Scientist: The target is a DUF3126 domain-containing protein from Alphaproteobacteria, possibly just one domain of it, and the binder is an 83-residue minibinder.

Target sequence: MTRSEIARVQEYLRITFANPRIVVKPPKKQGQPVEVYCADEFIGVLHRDEDEGEVSYDLHMSILDLDLPPDPSDARGL

Starting binder: MSLREAVRIVRREIVRRFRDEWDEIKEKVRRTGDLEGVVREFFRELEPLFRKYGVEGNVEELRRDGRSYYKELREAEREARAR

Here is the predicted structure of the unmutated complex.
């Protein structure tokens, strides 16, 4: 991915999620994974896909059960 | 130290190693055609880290952090198997 693509996808994610702390990190070496962060925490990897001349970008974000907060309806107790 | 804090530290190291060892990981998948085996070995090498932070019981959950990287590794696996 080019630096321009990284900047444009970052702006898209920031607008779409209304979150200015989303960062698409440029890799140090071409061909390395393009990592995505929110508030300095890793959230996933961005992949560029090209099919029949059409370009798209996939953000893969793994949401682990151990990262899930309690059900808000159960949060009445201290 | 809470479990959540321990997982954050360990996740950062998992991510760092995927980044730093990326070329080697992809080459192993290309050579073997065995994404799952390569990833299992990668996480086995992290067992001392998991022990240090008390997350040995969460290894299978933490292994899923690697899934974000899998698209390109699956492509390398498919290419290897097509030969």
């Amino acid at each position: 991915m080019t630096r321009s693509e990284i900047a444009r996808v970052q702006e898209y994610l920031r607008i779409t999620f209304a979150n200015p702390r989303i960062v698409v990190k440029p890799p140090k070496k071409q061909g390395q994974p393009v990592e995505v962060y929110c508030a300095d925490e890793f959230i996933g990897v961005l992949h560029r896909d090209e099919d029949e001349g059409e370009v798209s970008y996939d953000l893969h974000m793994s949401i682990l059960d151990l990262d899930l907060p309690p059900d808000p309806s159960d949060a009445r107790g201290l | 130290m809470s479990l959540r804090e321990a997982v954050r530290i360990v996740r950062r190291e998992i991510v760092r190693r995927f980044r730093d060892e990326w070329d080697e990981i992809k080459e192993k998948v290309r050579r073997t055609g065995d994404l799952e085996g390569v990833v299992r070995e990668f996480f086995r090498e992290l067992e001392p880290l998991f022990r240090k932070y008390g997350v040995e019981g969460n290894v299978e959950e933490l292994r899923r952090d690697g899934r974000s990287y899998y698209k390109e590794l699956r492509e390398a696996e498919r290419e290897a198997r097509a030969r």

What is the site like?

Colleague: The binder's first and third helices lie across the target's strands and nearby loops. The target offers hydrophobic side chains, including Pro33, Phe42, Val45 and Leu66, among acidic ones such as Glu35, Asp65 and Asp67. All structures and binding effects here are computed, and only experiments could confirm them.

Scientist: Taking the best design so far as the baseline, what does W22Q/S68Q/K71R do?

Colleague: Computed binding goes down sharply. In the baseline, binder Trp22 rests on target Pro33 and hydrogen-bonds to the Gly31 backbone, Ser68 fits against target Val45 and His60, and Lys71 pairs with target Asp49 and Asp58. The variant has no reliable pose, and the mutations can't be judged separately.

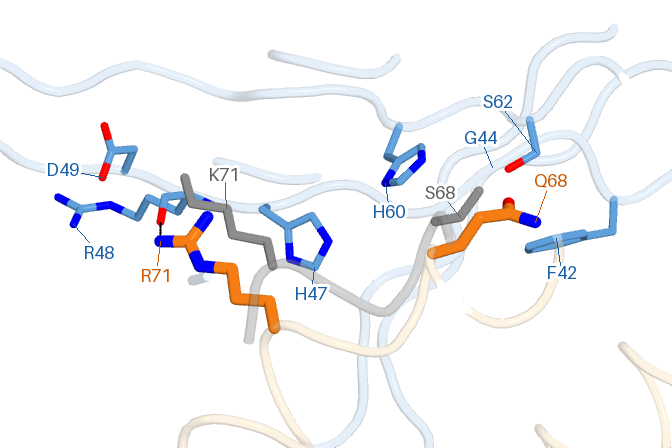
S68Q and K71R near target His47, Asp49 and His60, with old side chains gray, new ones orange and target residues blue. Here and below, any dashes link polar atoms that lie close in one sampled model; the text goes by what most predictions agree on, which may be fewer bonds.

Scientist: And Y69E?

Colleague: It ranks far lower, with no dependable placement. Binder Tyr69 covers target Pro33, Phe42 and Val45 and hydrogen-bonds to Glu35. Glutamate probably loses that packing while bringing negative charge near an acid.

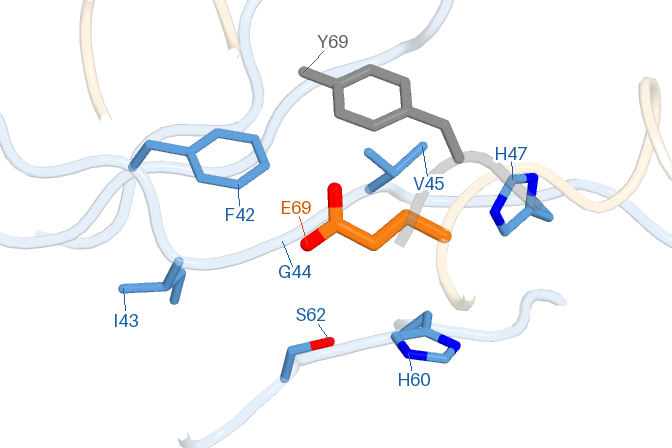
Y69E laid onto the earlier design's pose, near target Phe42, Val45 and His47.

Scientist: What about R11Q?

Colleague: The modelled interaction gets weaker. Binder Arg11 forms a salt bridge with target Asp67, which neutral glutamine cannot do. That is the likely cost, though the new pose is uncertain.

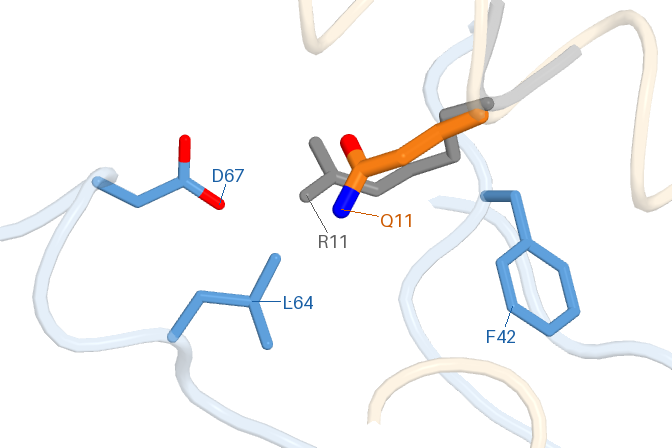
R11Q near target Phe42, Leu64 and Asp67.

Scientist: How does W22F fare?

Colleague: It ranks lower. Phenylalanine is aromatic but lacks the ring NH that lets tryptophan bond to the backbone of target Gly31. Without a trustworthy pose, that explanation is tentative.

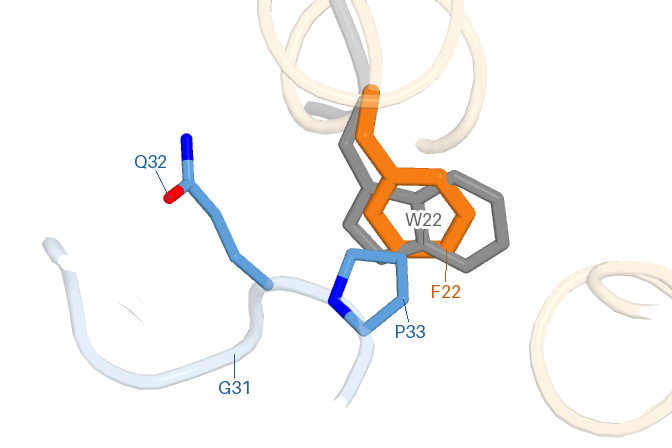
W22F beside target Gly31, Gln32 and Pro33.

Scientist: What happens with W22Y/E61Q?

Colleague: Computed binding goes up greatly, and both mutations enter the baseline. Binder Tyr22 stays on target Pro33, though the Gly31 bond goes. Binder Glu61 sits close to the like charge of target Asp65, whereas Gln61 hydrogen-bonds to the backbone of Asp65 and Leu66 and still touches Leu66. Binder Arg64 also reaches target Leu64, and binder Glu72 bonds to target His47. Trading repulsion for hydrogen bonds plausibly helps, but the pair shares the credit.

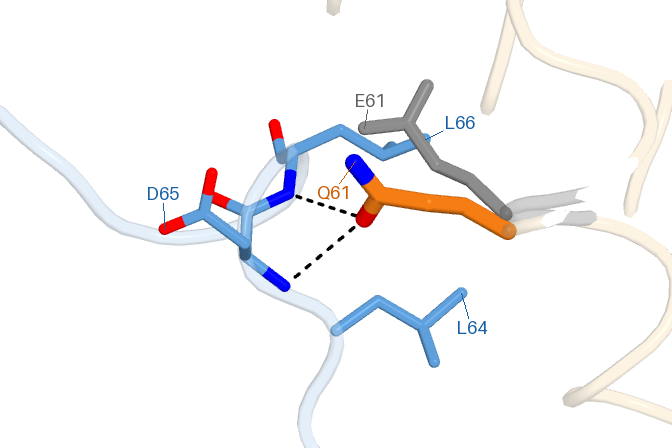
E61Q beside target Leu64, Asp65 and Leu66.

Scientist: From there, Q61R/Y69H?

Colleague: The modelled interaction gets much weaker, and the pose is unresolved. Arginine may be too long for the backbone bonds of binder Gln61, and histidine may cover target Pro33, Phe42 and Val45 less well than tyrosine. Either could be responsible.

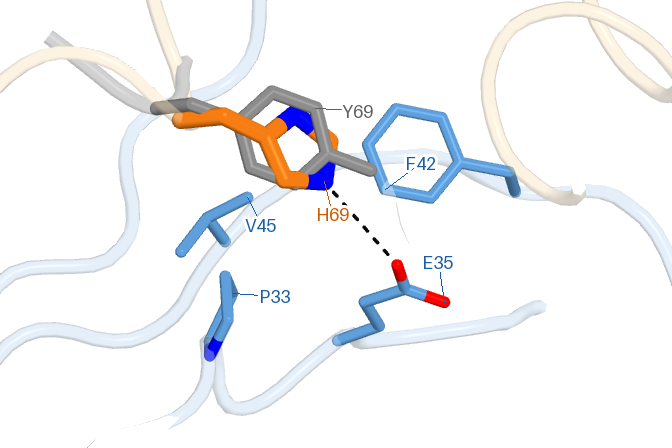
Y69H near target Pro33, Glu35, Phe42 and Val45.

Scientist: And R4K/Q61E?

Colleague: This design ranks far lower and has no reliable pose. Binder Arg4 makes no lasting target contact, so suspicion falls on Glu61, which restores the charge near target Asp65 and lacks glutamine's hydrogen-bond donor. Its effect isn't isolated, however.

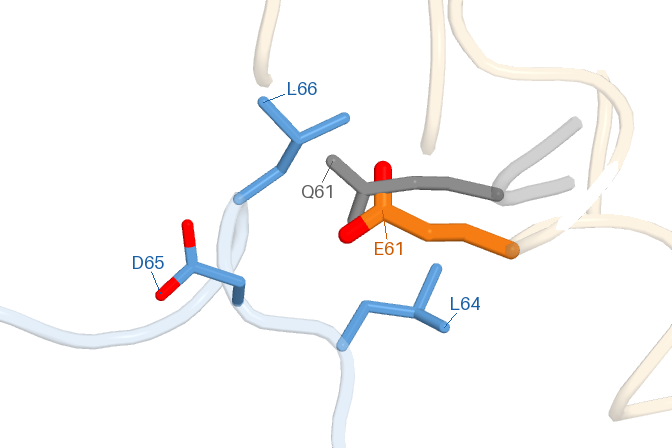
Q61E near target Leu64, Asp65 and Leu66.

Scientist: What does D23E do?

Colleague: Computed binding goes down. Binder Asp23 has a salt bridge to target Lys29, while the longer glutamate lies against Gly31 instead. Hydrogen bonds from binder Arg19 to target Tyr37 and binder Glu72 to target His47 also disappear. Keeping a charge doesn't guarantee keeping its partner.

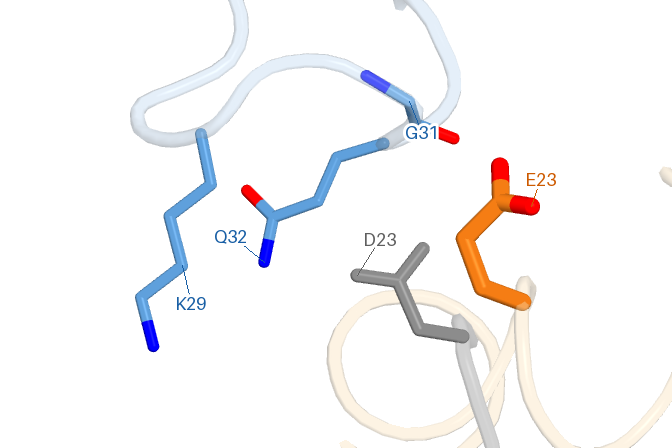
D23E beside target Lys29, Gly31 and Gln32.

Scientist: How about Y22F?

Colleague: It ranks far lower. Both rings rest on target Pro33, so local contacts don't explain the drop. Elsewhere, binder Arg11 replaces Arg64 against target Leu64, and binder Ser68 loses its packing on target His60. Since phenylalanine trails both tryptophan and tyrosine, a polar group on this ring may matter.

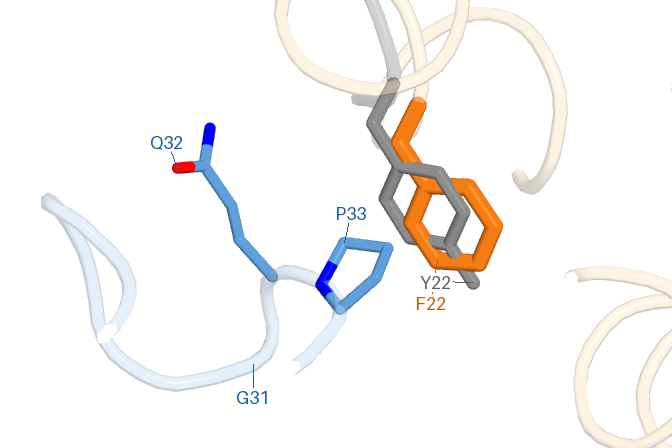
Y22F beside target Gly31, Gln32 and Pro33.

Scientist: What about D65Q in the binder?

Colleague: The modelled interaction gets stronger, making this the baseline. The binder's aspartate only grazes target Leu64, while glutamine settles against target Phe42. Binder Gln61 gains packing on target Asp65, although binder Arg64 leaves target Leu64. A longer, neutral side chain probably suits a hydrophobic patch bordered by acids.

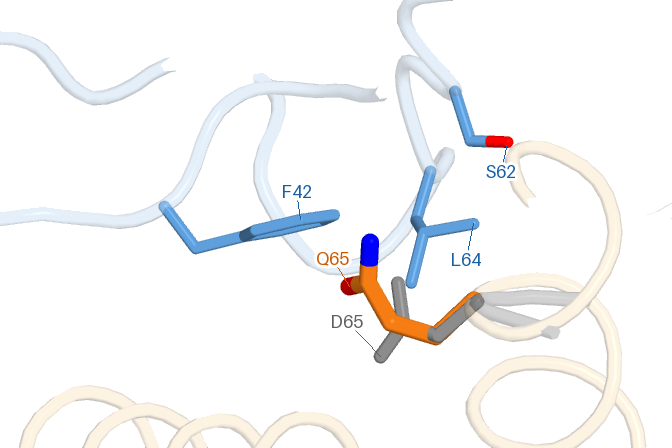
D65Q near target Phe42, Ser62 and Leu64.

Scientist: And Q65R at the same position?

Colleague: Computed binding goes down steeply. Arginine keeps the contact with target Phe42, bonds to the Ser62 backbone and pairs with Asp67, while binder Arg11 gains a salt bridge to target Glu41. Against that, binder Gln61 stops packing on target Asp65, and binder Glu72 loses its bond to target His47. These changes don't readily explain so large a fall: added salt bridges need not improve a design.

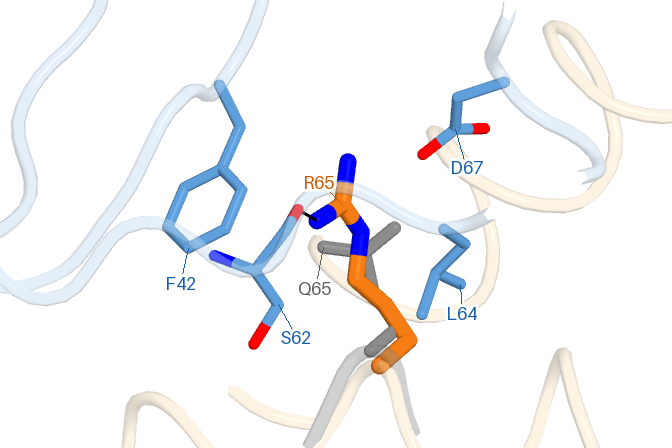
Q65R near target Phe42, Ser62, Leu64 and Asp67.

Scientist: What comes of Q61E/Q65E?

Colleague: The modelled interaction gets much weaker. The glutamates still touch target Leu66 and Phe42, respectively, but position 61 loses its backbone hydrogen bonds. Binder Leu62 also leaves target Leu66, and binder Ser68 loses packing on target Gly44 and His60. Negative charge near target Asp65 and Asp67 is a plausible cause.

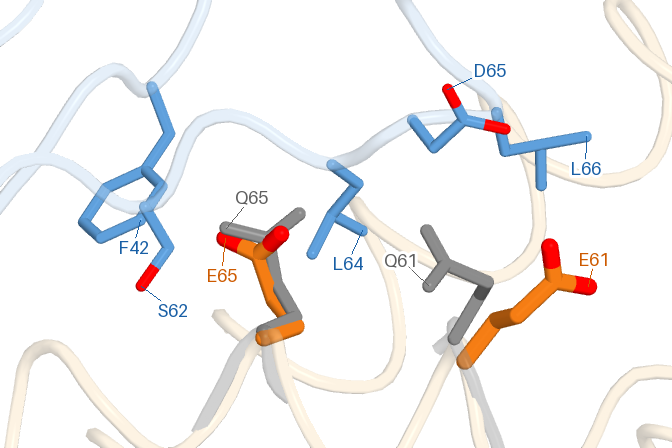
Q61E and Q65E near target Phe42, Asp65 and Leu66.

Scientist: And V7A/R67F?

Colleague: That ranks lower. Binder Val7 sits against target Leu66, which the smaller alanine only brushes. At binder position 67, arginine and phenylalanine alike hardly reach target His60 and Ser62. Lost hydrophobic packing may be the cost, though the mutations come together.

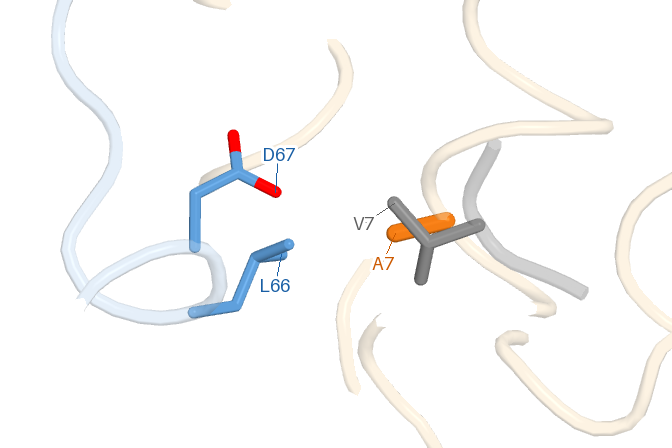
V7A beside target Leu66 and Asp67.

Scientist: What does R63K do?

Colleague: Computed binding is essentially unchanged, and the baseline stays. Neither side chain holds a contact with the target. A backbone hydrogen bond from binder Arg64 to target Ser62 goes, at no apparent cost.

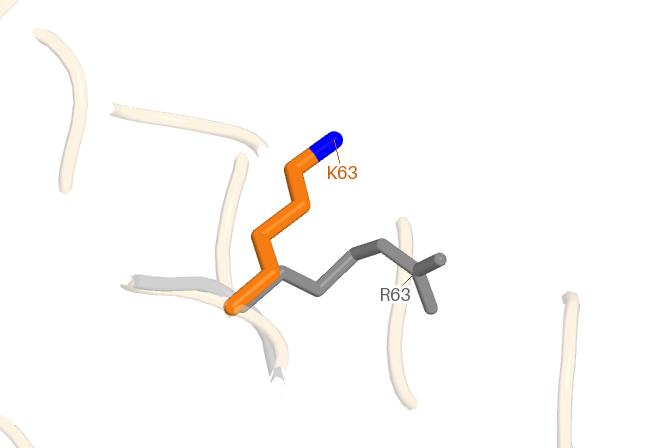
R63K, with no target residue close enough to be drawn.

Scientist: How does R19K/R67T/S68T fare?

Colleague: It ranks far lower, without a credible pose. Binder Arg19, though near the like charge of target Lys25, pairs with Glu35 and bonds to Tyr37, which lysine may not manage. Binder Ser68 nestles against target Gly44, Val45 and His60, where branched threonine might fit poorly, while binder Arg67 makes little contact. No single mutation can be blamed.

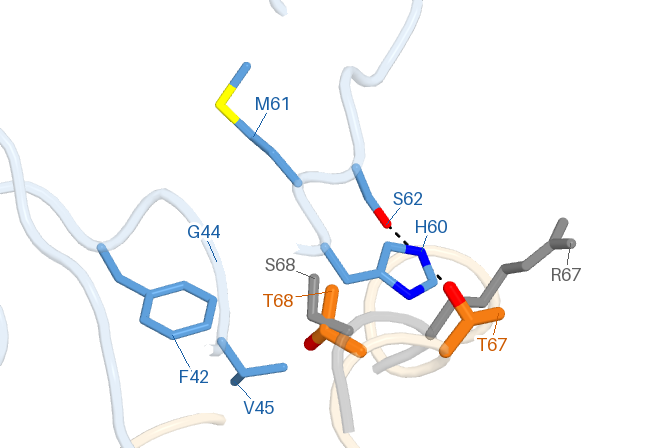
S68T and R67T near target Val45, His60 and Ser62.

Scientist: And D23N/S68N/E72Q?

Colleague: Computed binding goes up, and all three are kept. Binder Asn23 exchanges the salt bridge to target Lys29 for a bond to the Gln30 backbone and contact with Gly31. Binder Arg19, Tyr22 and Lys26 gain contacts with that same loop. Binder Asn68 trades serine's hydrogen bonds to target His60 for bonds to Ser62, and reaches Phe42.

There are losses too. Binder Gln72 lacks glutamate's bond to target His47, binder Tyr69 lets go of target Glu35 and Phe42, and binder Arg64 loses its bond to target Ser62. The closer fit to the loop and around Asn68 may outweigh these, but the gain belongs to the whole set.

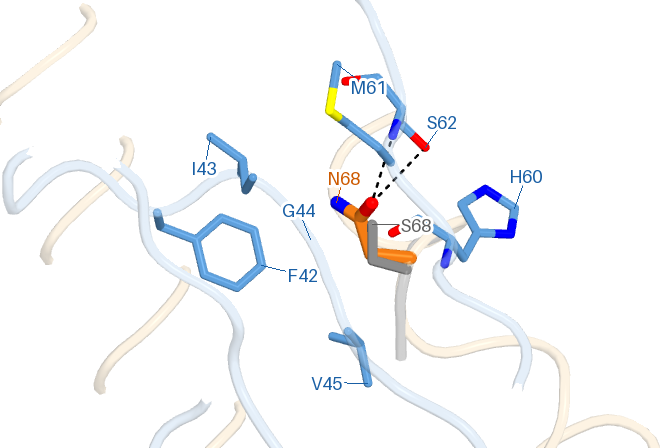
S68N near target Phe42, Val45, His60 and Ser62.

Scientist: Which design is best overall?

Colleague: That one, carrying W22Y/D23N/E61Q/D65Q/S68N/E72Q. It ranks far higher than the start, and its predicted interface is confident.

Final binder: MSLREAVRIVRREIVRRFRDEYNEIKEKVRRTGDLEGVVREFFRELEPLFRKYGVEGNVEQLRRQGRNYYKQLREAEREARAR

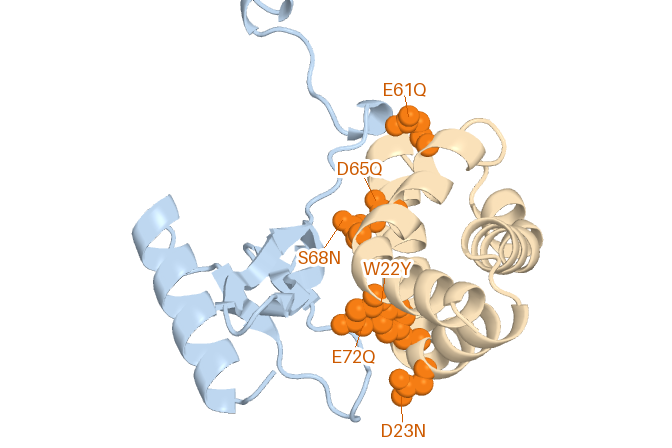
The whole final complex, with the target pale blue, the binder pale orange and side chains that differ from the start as orange spheres.

Scientist: So what does this target want from a binder?

Colleague: The predictions favor hydrophobic cover and well-placed neutral amides. Binder Tyr22 and Tyr69 cover target Pro33, with Tyr69 also on Val45. Binder Val7 and Leu62 meet target Leu66, and binder Val15 meets target Phe42. Binder Gln61 bonds to the backbone of target Asp65 and Leu66, and Gln65 ends up against target Leu64. Binder Asn23 and Asn68 supply hydrogen bonds, though they are supported only as part of a set.

Positive charge is favored at particular spots: binder Arg11 pairs with target Asp67, Arg8 with target Glu41, Arg19 with target Glu35, and Lys71 with target Asp49 and Asp58. In the binder, the predictions argue against phenylalanine at 22, glutamate at 23 or 69, glutamine at 11 and either charge at 65, and probably against an acid at 61.